Scientist: This site on the spore coat protein from Anaeromicrobium is a helical surface where aliphatic and aromatic side chains lie among charged ones. How does a small binder cover the greasy parts without stranding the charges?

Colleague: We can follow a 75-residue minibinder through mutations chosen by a script. Every structure and binding outcome here is computed, not measured.

Scientist: The target sequence is: MDHAYKNAKTQIMMYAFLDESRKKEELLINKIQLYVSFIKEKEVKSYLKQMIKTSREHINLCTDMMIKLNLE

The starting binder is: MKLTKKSALKLIRKAAKKGSAEGIILAFQEFVRDEDVTDEEIFDILKEIIKTGSKDEPIVVLIALDEFFEIRKGF

How do they meet?

Colleague: Mainly through the binder's third and fourth helices. On helix 3, Phe43, Leu46, Lys47 and Ile50 face the target from Ile39 to Tyr47. On helix 4, Val61, Leu62, Leu65 and Phe69 cover a largely hydrophobic patch around target Tyr35, and Asp66 supplies polar contacts. The binder's terminal Phe75 also reaches that patch.

Scientist: What happens with F43W+L62F?

Colleague: The pair is predicted to weaken binding. Trp43 keeps the phenylalanine's partners, target Ile39, Glu41 and Val44. Phe62 still meets target Leu28 but trades Ile32's companion Met51 for Lys31 and Tyr35. Binder Ile59 gains target Leu28, while Leu46 loses Val44. The larger rings may disturb the fit, though neither can be blamed alone.

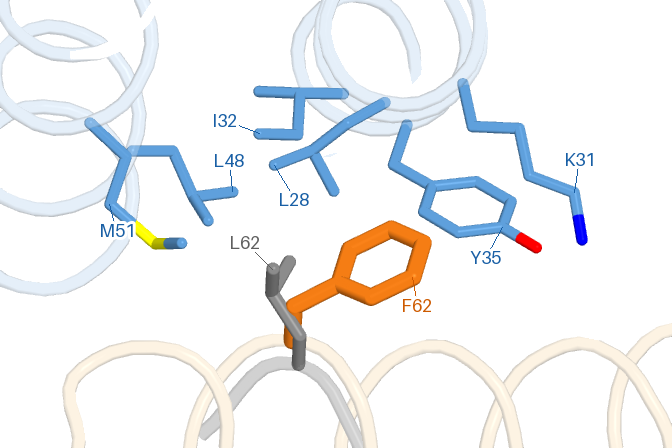
L62F beside target Leu28, Lys31, Ile32, Tyr35 and Met51, with the old side chain gray, the new one orange and target residues blue. Dashes in these pictures mark polar contacts in a single prediction; the text follows the consensus of the predictions, so the two can differ.

Scientist: And F43Q+L46S+I50L+S54A?

Colleague: The calculation strongly disfavors it and finds no reliable placement for the binder. Phe43, Leu46 and Ile50 all rest against target Val44 in the starting design, while loop residue Ser54 only grazes target Tyr47. Putting polar glutamine and serine into that nonpolar cover is a plausible cause.

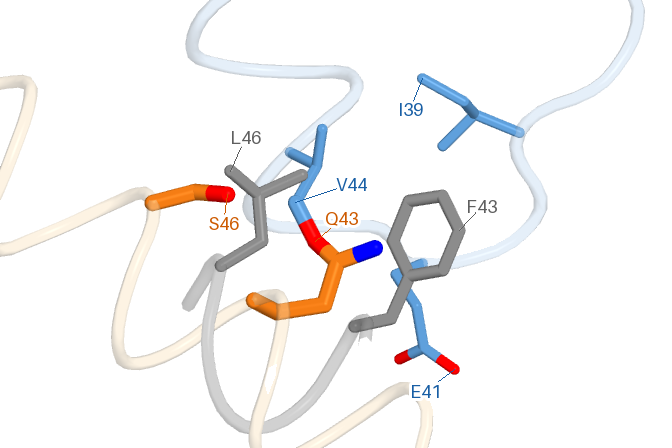
F43Q and L46S with target Ile39, Glu41 and Val44.

Scientist: What about F69I alone?

Colleague: Binding is predicted to weaken sharply. Phe69 lies against target Tyr35, Phe38 and Ile39, and with isoleucine the complex becomes uncertain. Hydrophobicity alone seems insufficient here: a short, branched chain probably cannot replace a flat ring among aromatic neighbors.

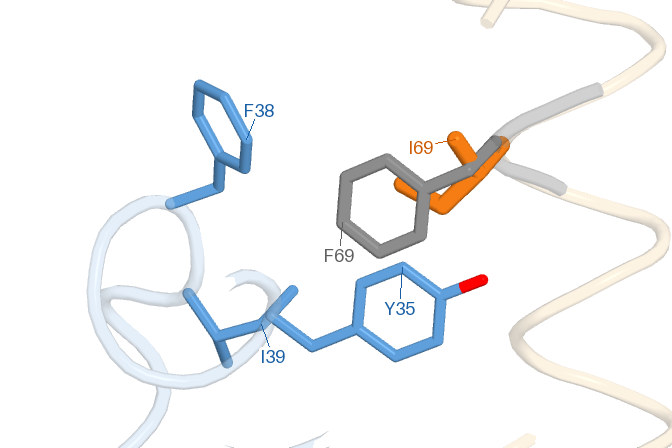
F69I with target Tyr35, Phe38 and Ile39.

Scientist: How does F43Y+L62M+L65M+F75R fare?

Colleague: It is heavily disfavored by the calculation, with no dependable binding geometry. It adds a hydroxyl near target Ile39 and Val44, swaps the leucines covering target Ile32 and Leu48 for flexible methionines, and puts a charge where Phe75 meets target Leu34, Tyr35 and Phe38. Any of these could contribute.

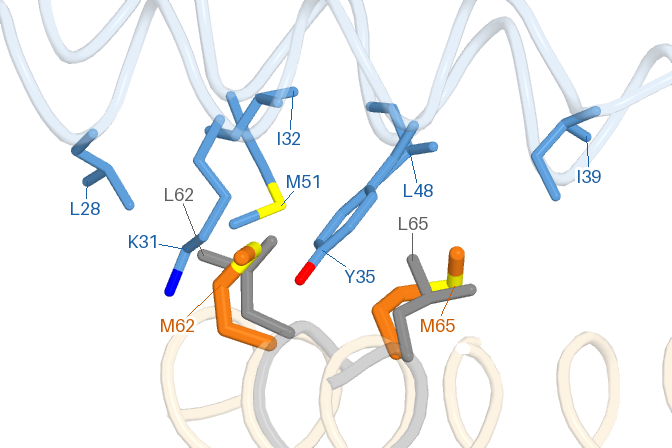
L62M and L65M with target Leu28, Ile32, Tyr35, Ile39, Leu48 and Met51.

Scientist: What does F43H do?

Colleague: It is predicted to weaken binding greatly, and the docking becomes unclear. Histidine keeps a ring but is smaller and much more polar, which probably suits target Ile39 and Val44 poorly.

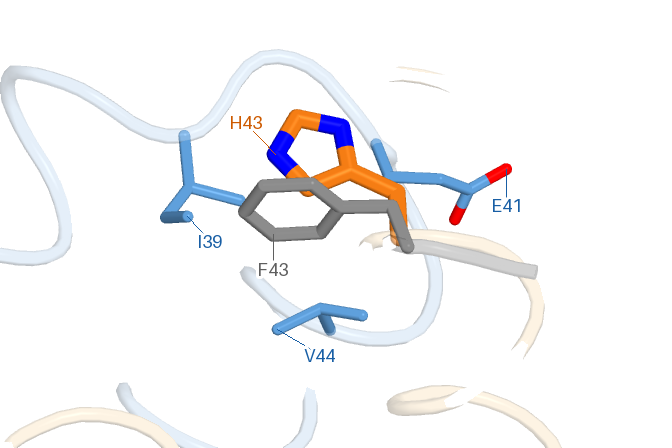
F43H with target Ile39, Glu41 and Val44.

Scientist: And A27T, on helix 2?

Colleague: This one is favored by the calculation and becomes the running best. Neither alanine nor threonine makes lasting contact with the target, so the contacts do not explain the gain. An effect within the binder's own fold is possible.

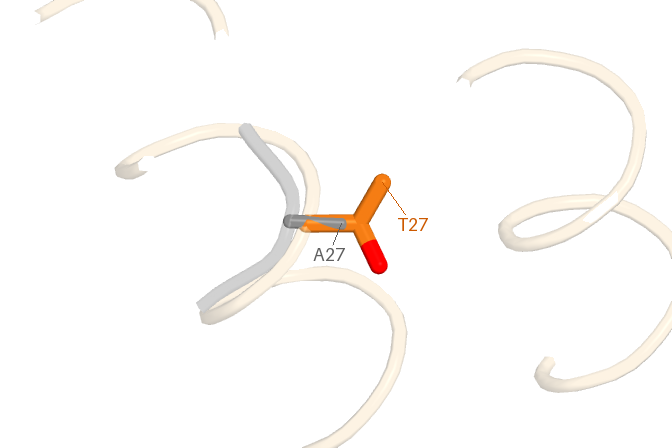
A27T, with no target residue near enough to be drawn.

Scientist: With Thr27 carried forward, what about K47R?

Colleague: The prediction is weaker binding. Like the lysine, Arg47 lies against target Glu43, and it adds a salt bridge to target Glu41. Meanwhile, binder Phe75 loses target Tyr35. An exposed ion pair competes with water, so it may not repay a loss of packing elsewhere.

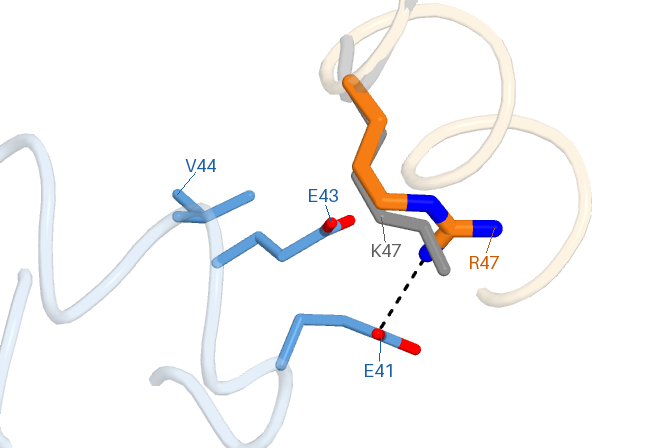
K47R with target Glu41, Glu43 and Val44.

Scientist: What comes of L46P?

Colleague: The calculation disfavors it by a wide margin and cannot place the binder convincingly. Leu46 contacts target Val44 from within helix 3. Proline lacks the backbone hydrogen that a helix needs, so it probably distorts the support for neighboring interface residues too.

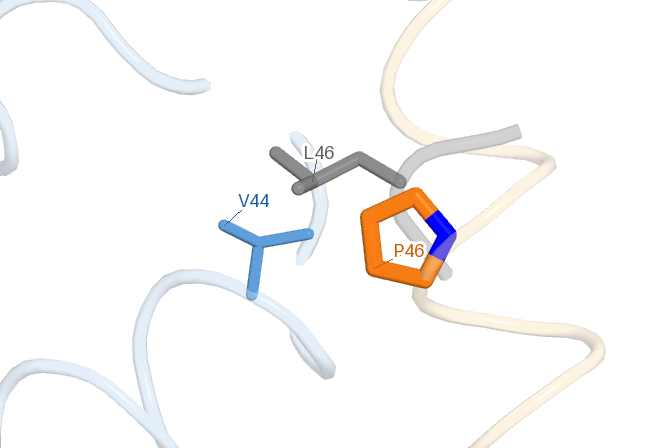
L46P laid onto the earlier design's pose, with target Val44.

Scientist: And K47R+F69R?

Colleague: Much weaker binding is predicted, with no trustworthy complex. K47R alone costs less and keeps a defined interface, which points to Arg69 as the added damage. It brings a charge to the place where phenylalanine covers target Tyr35, Phe38 and Ile39.

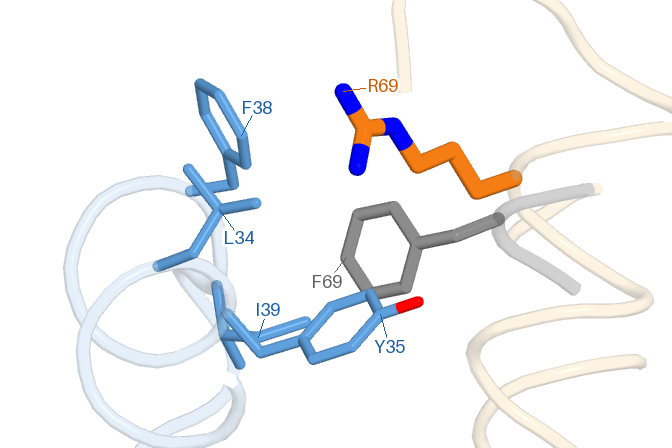
F69R with target Leu34, Tyr35, Phe38 and Ile39.

Scientist: How about L62I+L65A?

Colleague: That design is strongly disfavored by the calculation, and its pose is unresolved. Leu62 fits against target Leu28, Ile32 and Met51, and Leu65 against Tyr35 and Leu48. Isoleucine moves the branch toward the backbone and alanine removes most of a side chain, so together they probably leave gaps.

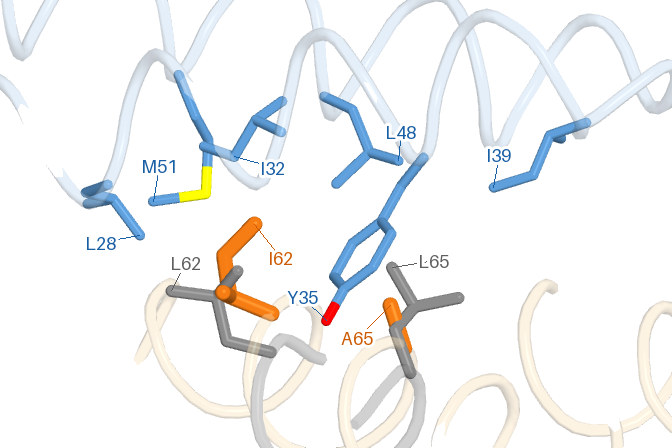
L62I and L65A with target Leu28, Ile32, Tyr35, Leu48 and Met51.

Scientist: What does K51R do?

Colleague: Predicted binding is essentially unchanged, so the running best stays. Binder Lys51 has no persistent partner, whereas arginine reaches target Glu43 and forms a salt bridge. The charges match, but that alone brings no clear gain.

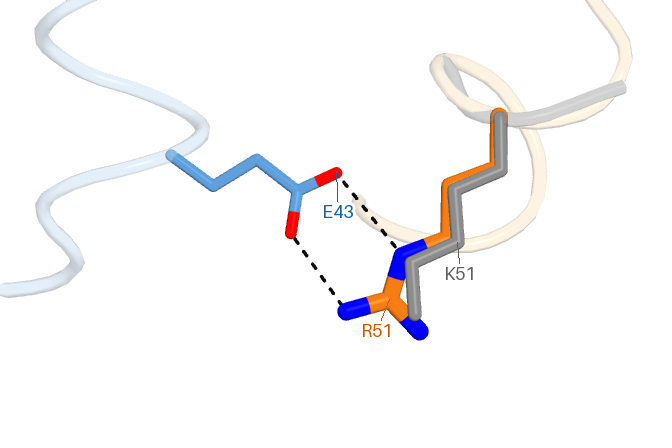
K51R with target Glu43.

Scientist: And K2N+K47I+P58L+E67L?

Colleague: These are predicted to weaken binding severely, leaving the arrangement uncertain. Binder Lys2 and Glu67 have no regular target partners, and Pro58 only brushes target Tyr47 and Met51. Ile47 removes a positive charge beside target Glu43, but the other mutations could also unsettle the binder's fold.

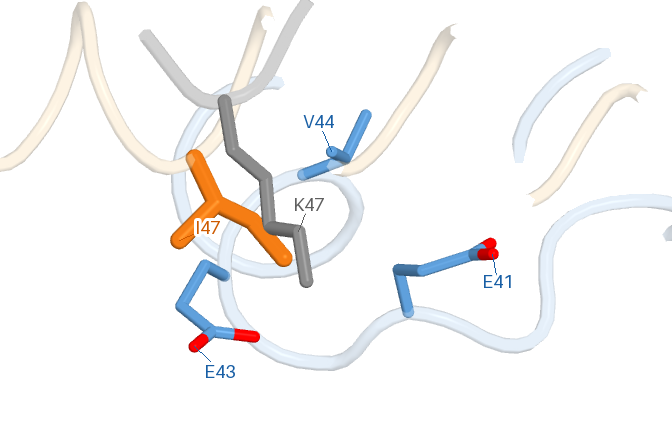
K47I laid onto the earlier design's pose, with target Glu41, Glu43 and Val44.

Scientist: What about K47Y?

Colleague: The calculation disfavors it. The new tyrosine still lies against target Glu43, so the contact survives without the complementary charge. That may matter at this acidic edge, although the arginine result shows that charge is not the whole story.

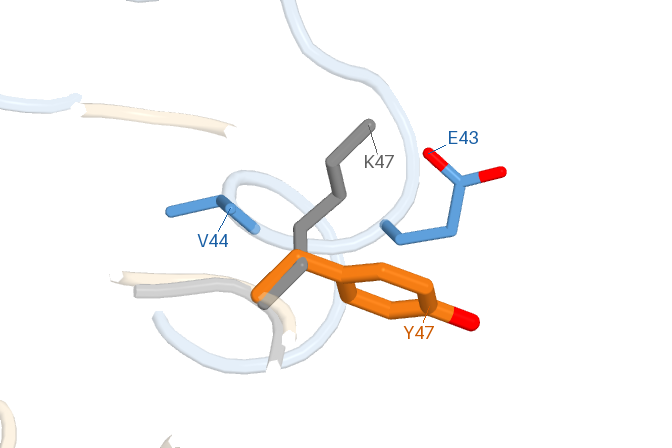
K47Y with target Glu43 and Val44.

Scientist: How does L65M fare by itself?

Colleague: It is predicted to weaken binding markedly. Methionine keeps target Tyr35 and Leu48 and adds Ile39, while binder Lys47 gains a salt bridge to target Glu41. Those contacts do not explain the loss. Leucine's compact branched shape may simply fit better than a flexible chain.

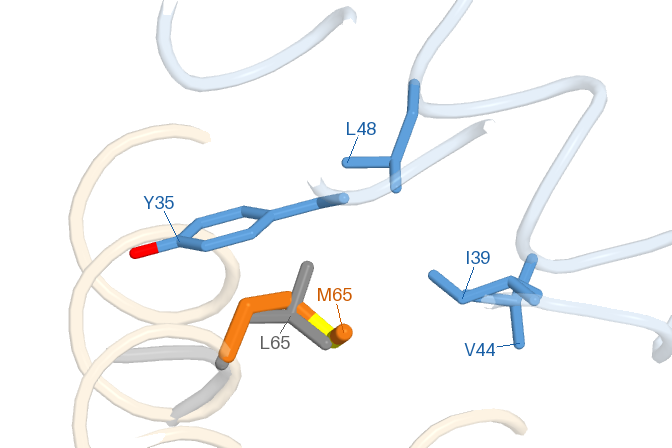
L65M with target Tyr35, Ile39, Val44 and Leu48.

Scientist: And K51R+E57A?

Colleague: Together they are predicted to strengthen binding, giving a new running best. Arg51 bridges to target Glu43, and Ala57 only skims target Tyr47, which the glutamate rests against. Binder Lys47 gains a salt bridge with target Glu41 and Leu65 gains Ile39, while Leu46 slips from Val44. Since K51R alone is neutral, E57A appears to matter, by itself or with the arginine. Removing a carboxylate from beside the tyrosine ring may help the binder settle.

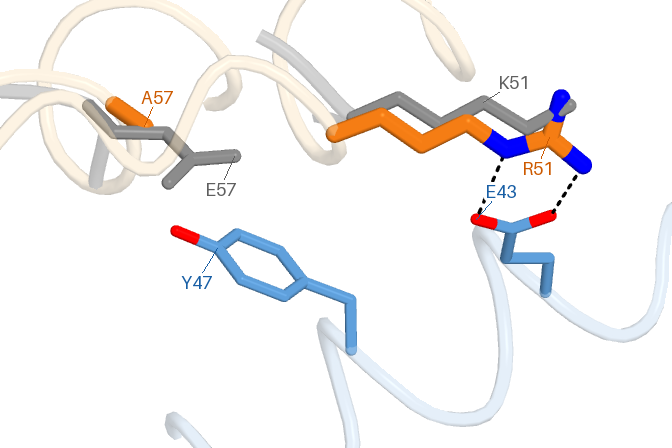
E57A and K51R with target Glu43 and Tyr47.

Scientist: Keeping Thr27, Arg51 and Ala57, what about F43M+V61A?

Colleague: The calculation disfavors that pair heavily. Met43 keeps target Glu41 but loses Ile39 and Val44. Ala61 hardly reaches target Tyr47, whereas valine contacts both it and Met51. Binder Lys47 also loses its bridge to Glu41, and Leu65 loses Ile39. Trimming both helices at once probably loosens the interface.

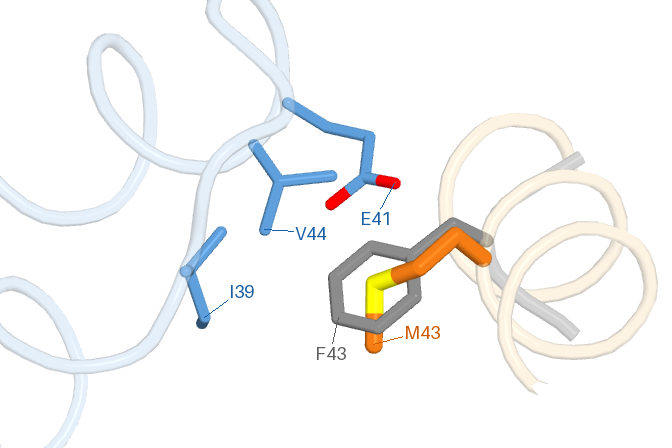
F43M with target Ile39, Glu41 and Val44.

Scientist: And M1S+F43M+L46I+K47R?

Colleague: This combination is favored by the calculation and becomes the running best. Met43 contacts target Ile39 and Glu41 but gives up Val44, which Ile46 now covers more fully than the leucine. Arg47 keeps the lysine's contacts with target Glu41 and Glu43, including the bridge to Glu41. Ser1 stays clear of the target. Met43 and Ile46 may share out the hydrophobic surface well, but no single mutation can take the credit. F43M and K47R both appear in disfavored designs too, so their surroundings seem to matter.

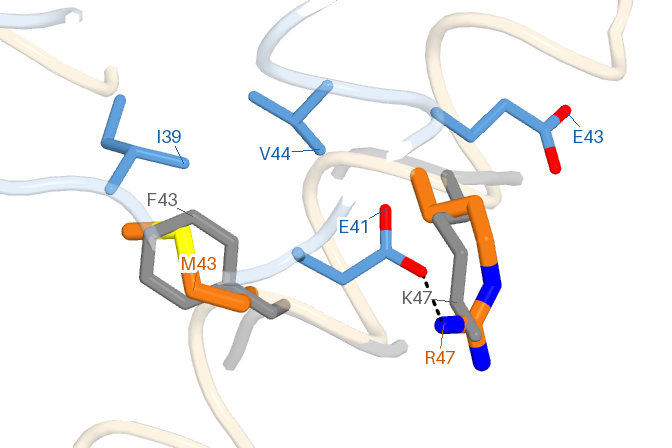
K47R and F43M with target Ile39, Glu41, Glu43 and Val44.

Scientist: On that background, what does L65W+F69M do?

Colleague: A large weakening of binding is predicted, with no settled pose. Tryptophan may crowd the space that Leu65 fills among target Tyr35, Ile39 and Leu48, while methionine removes the ring facing target Phe38. Their effects cannot be separated here.

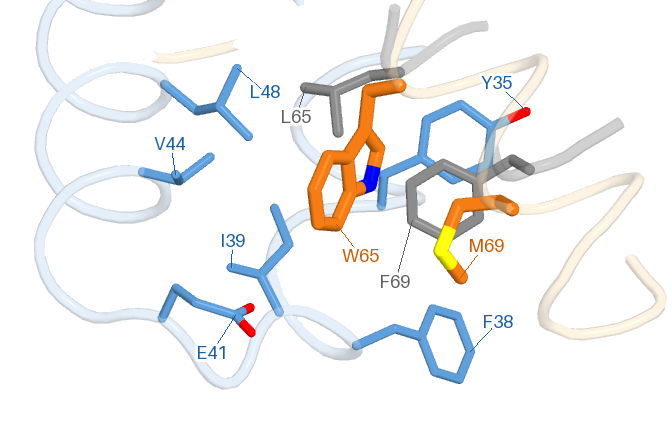
L65W and F69M with target Tyr35, Phe38, Ile39 and Leu48.

Scientist: And R47D+I50T+P58V+F69H?

Colleague: It is strongly disfavored by the calculation, which gives no credible complex. Asp47 would put a negative charge beside target Glu41 and Glu43. Thr50 makes the cover over target Val44 and Tyr47 more polar, as His69 does at Tyr35 and Phe38. Val58 replaces a proline with only slight target contact. Repulsion and poorer hydrophobic burial could both contribute.

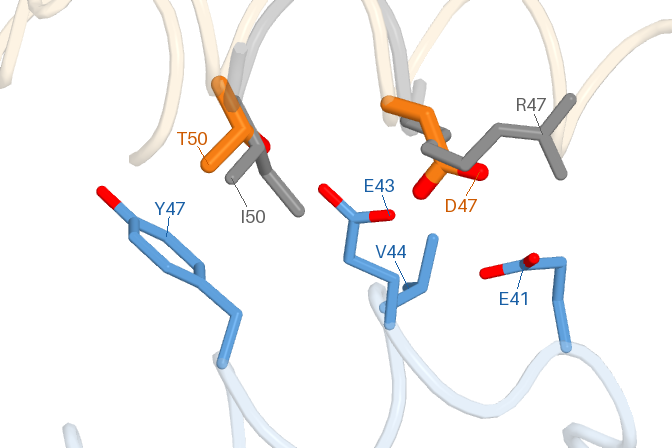
I50T and R47D laid onto the earlier design's pose, with target Glu41, Glu43, Val44 and Tyr47.

Scientist: Which design is best overall?

Colleague: The one carrying M1S+A27T+F43M+L46I+K47R+K51R+E57A. It is predicted to bind much more strongly than the start, with a confidently modelled interface.

Its sequence is: SKLTKKSALKLIRKAAKKGSAEGIILTFQEFVRDEDVTDEEIMDIIREIIRTGSKDAPIVVLIALDEFFEIRKGF

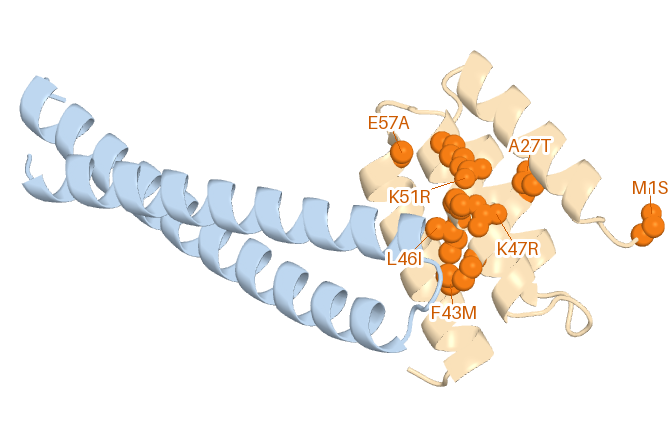
The whole final complex, with the target pale blue, the binder pale orange and side chains that differ from the start as orange spheres.

Scientist: So what does this target want from a binder?

Colleague: The predictions favor a closely fitted hydrophobic face. On binder helix 4, that means aromatic Phe69 against target Tyr35, Phe38 and Ile39, leucine at 65 against Tyr35, Ile39 and Leu48, and leucine at 62 against Leu28, Ile32 and Met51. Val61 meets target Tyr47, and terminal Phe75 covers Leu34 and Phe38, though these and Leu62 change only alongside other mutations. Binder Asp66 forms a salt bridge with target Lys31 and a hydrogen bond with Tyr35, but is never varied.

On helix 3, they favor nonpolar residues at 43, 46 and 50 over target Ile39, Val44 and Tyr47, flanked by positive residues at 47 and 51 facing target Glu41 and Glu43. Alanine at binder 57 is favored alongside Arg51, and threonine at 27 is favored for reasons the contacts do not reveal.

They argue against polar residues in the hydrophobic face, proline within helix 3, removing the ring at 69, and even a mild reshaping of Leu65. An added contact or salt bridge is not enough by itself to improve predicted binding.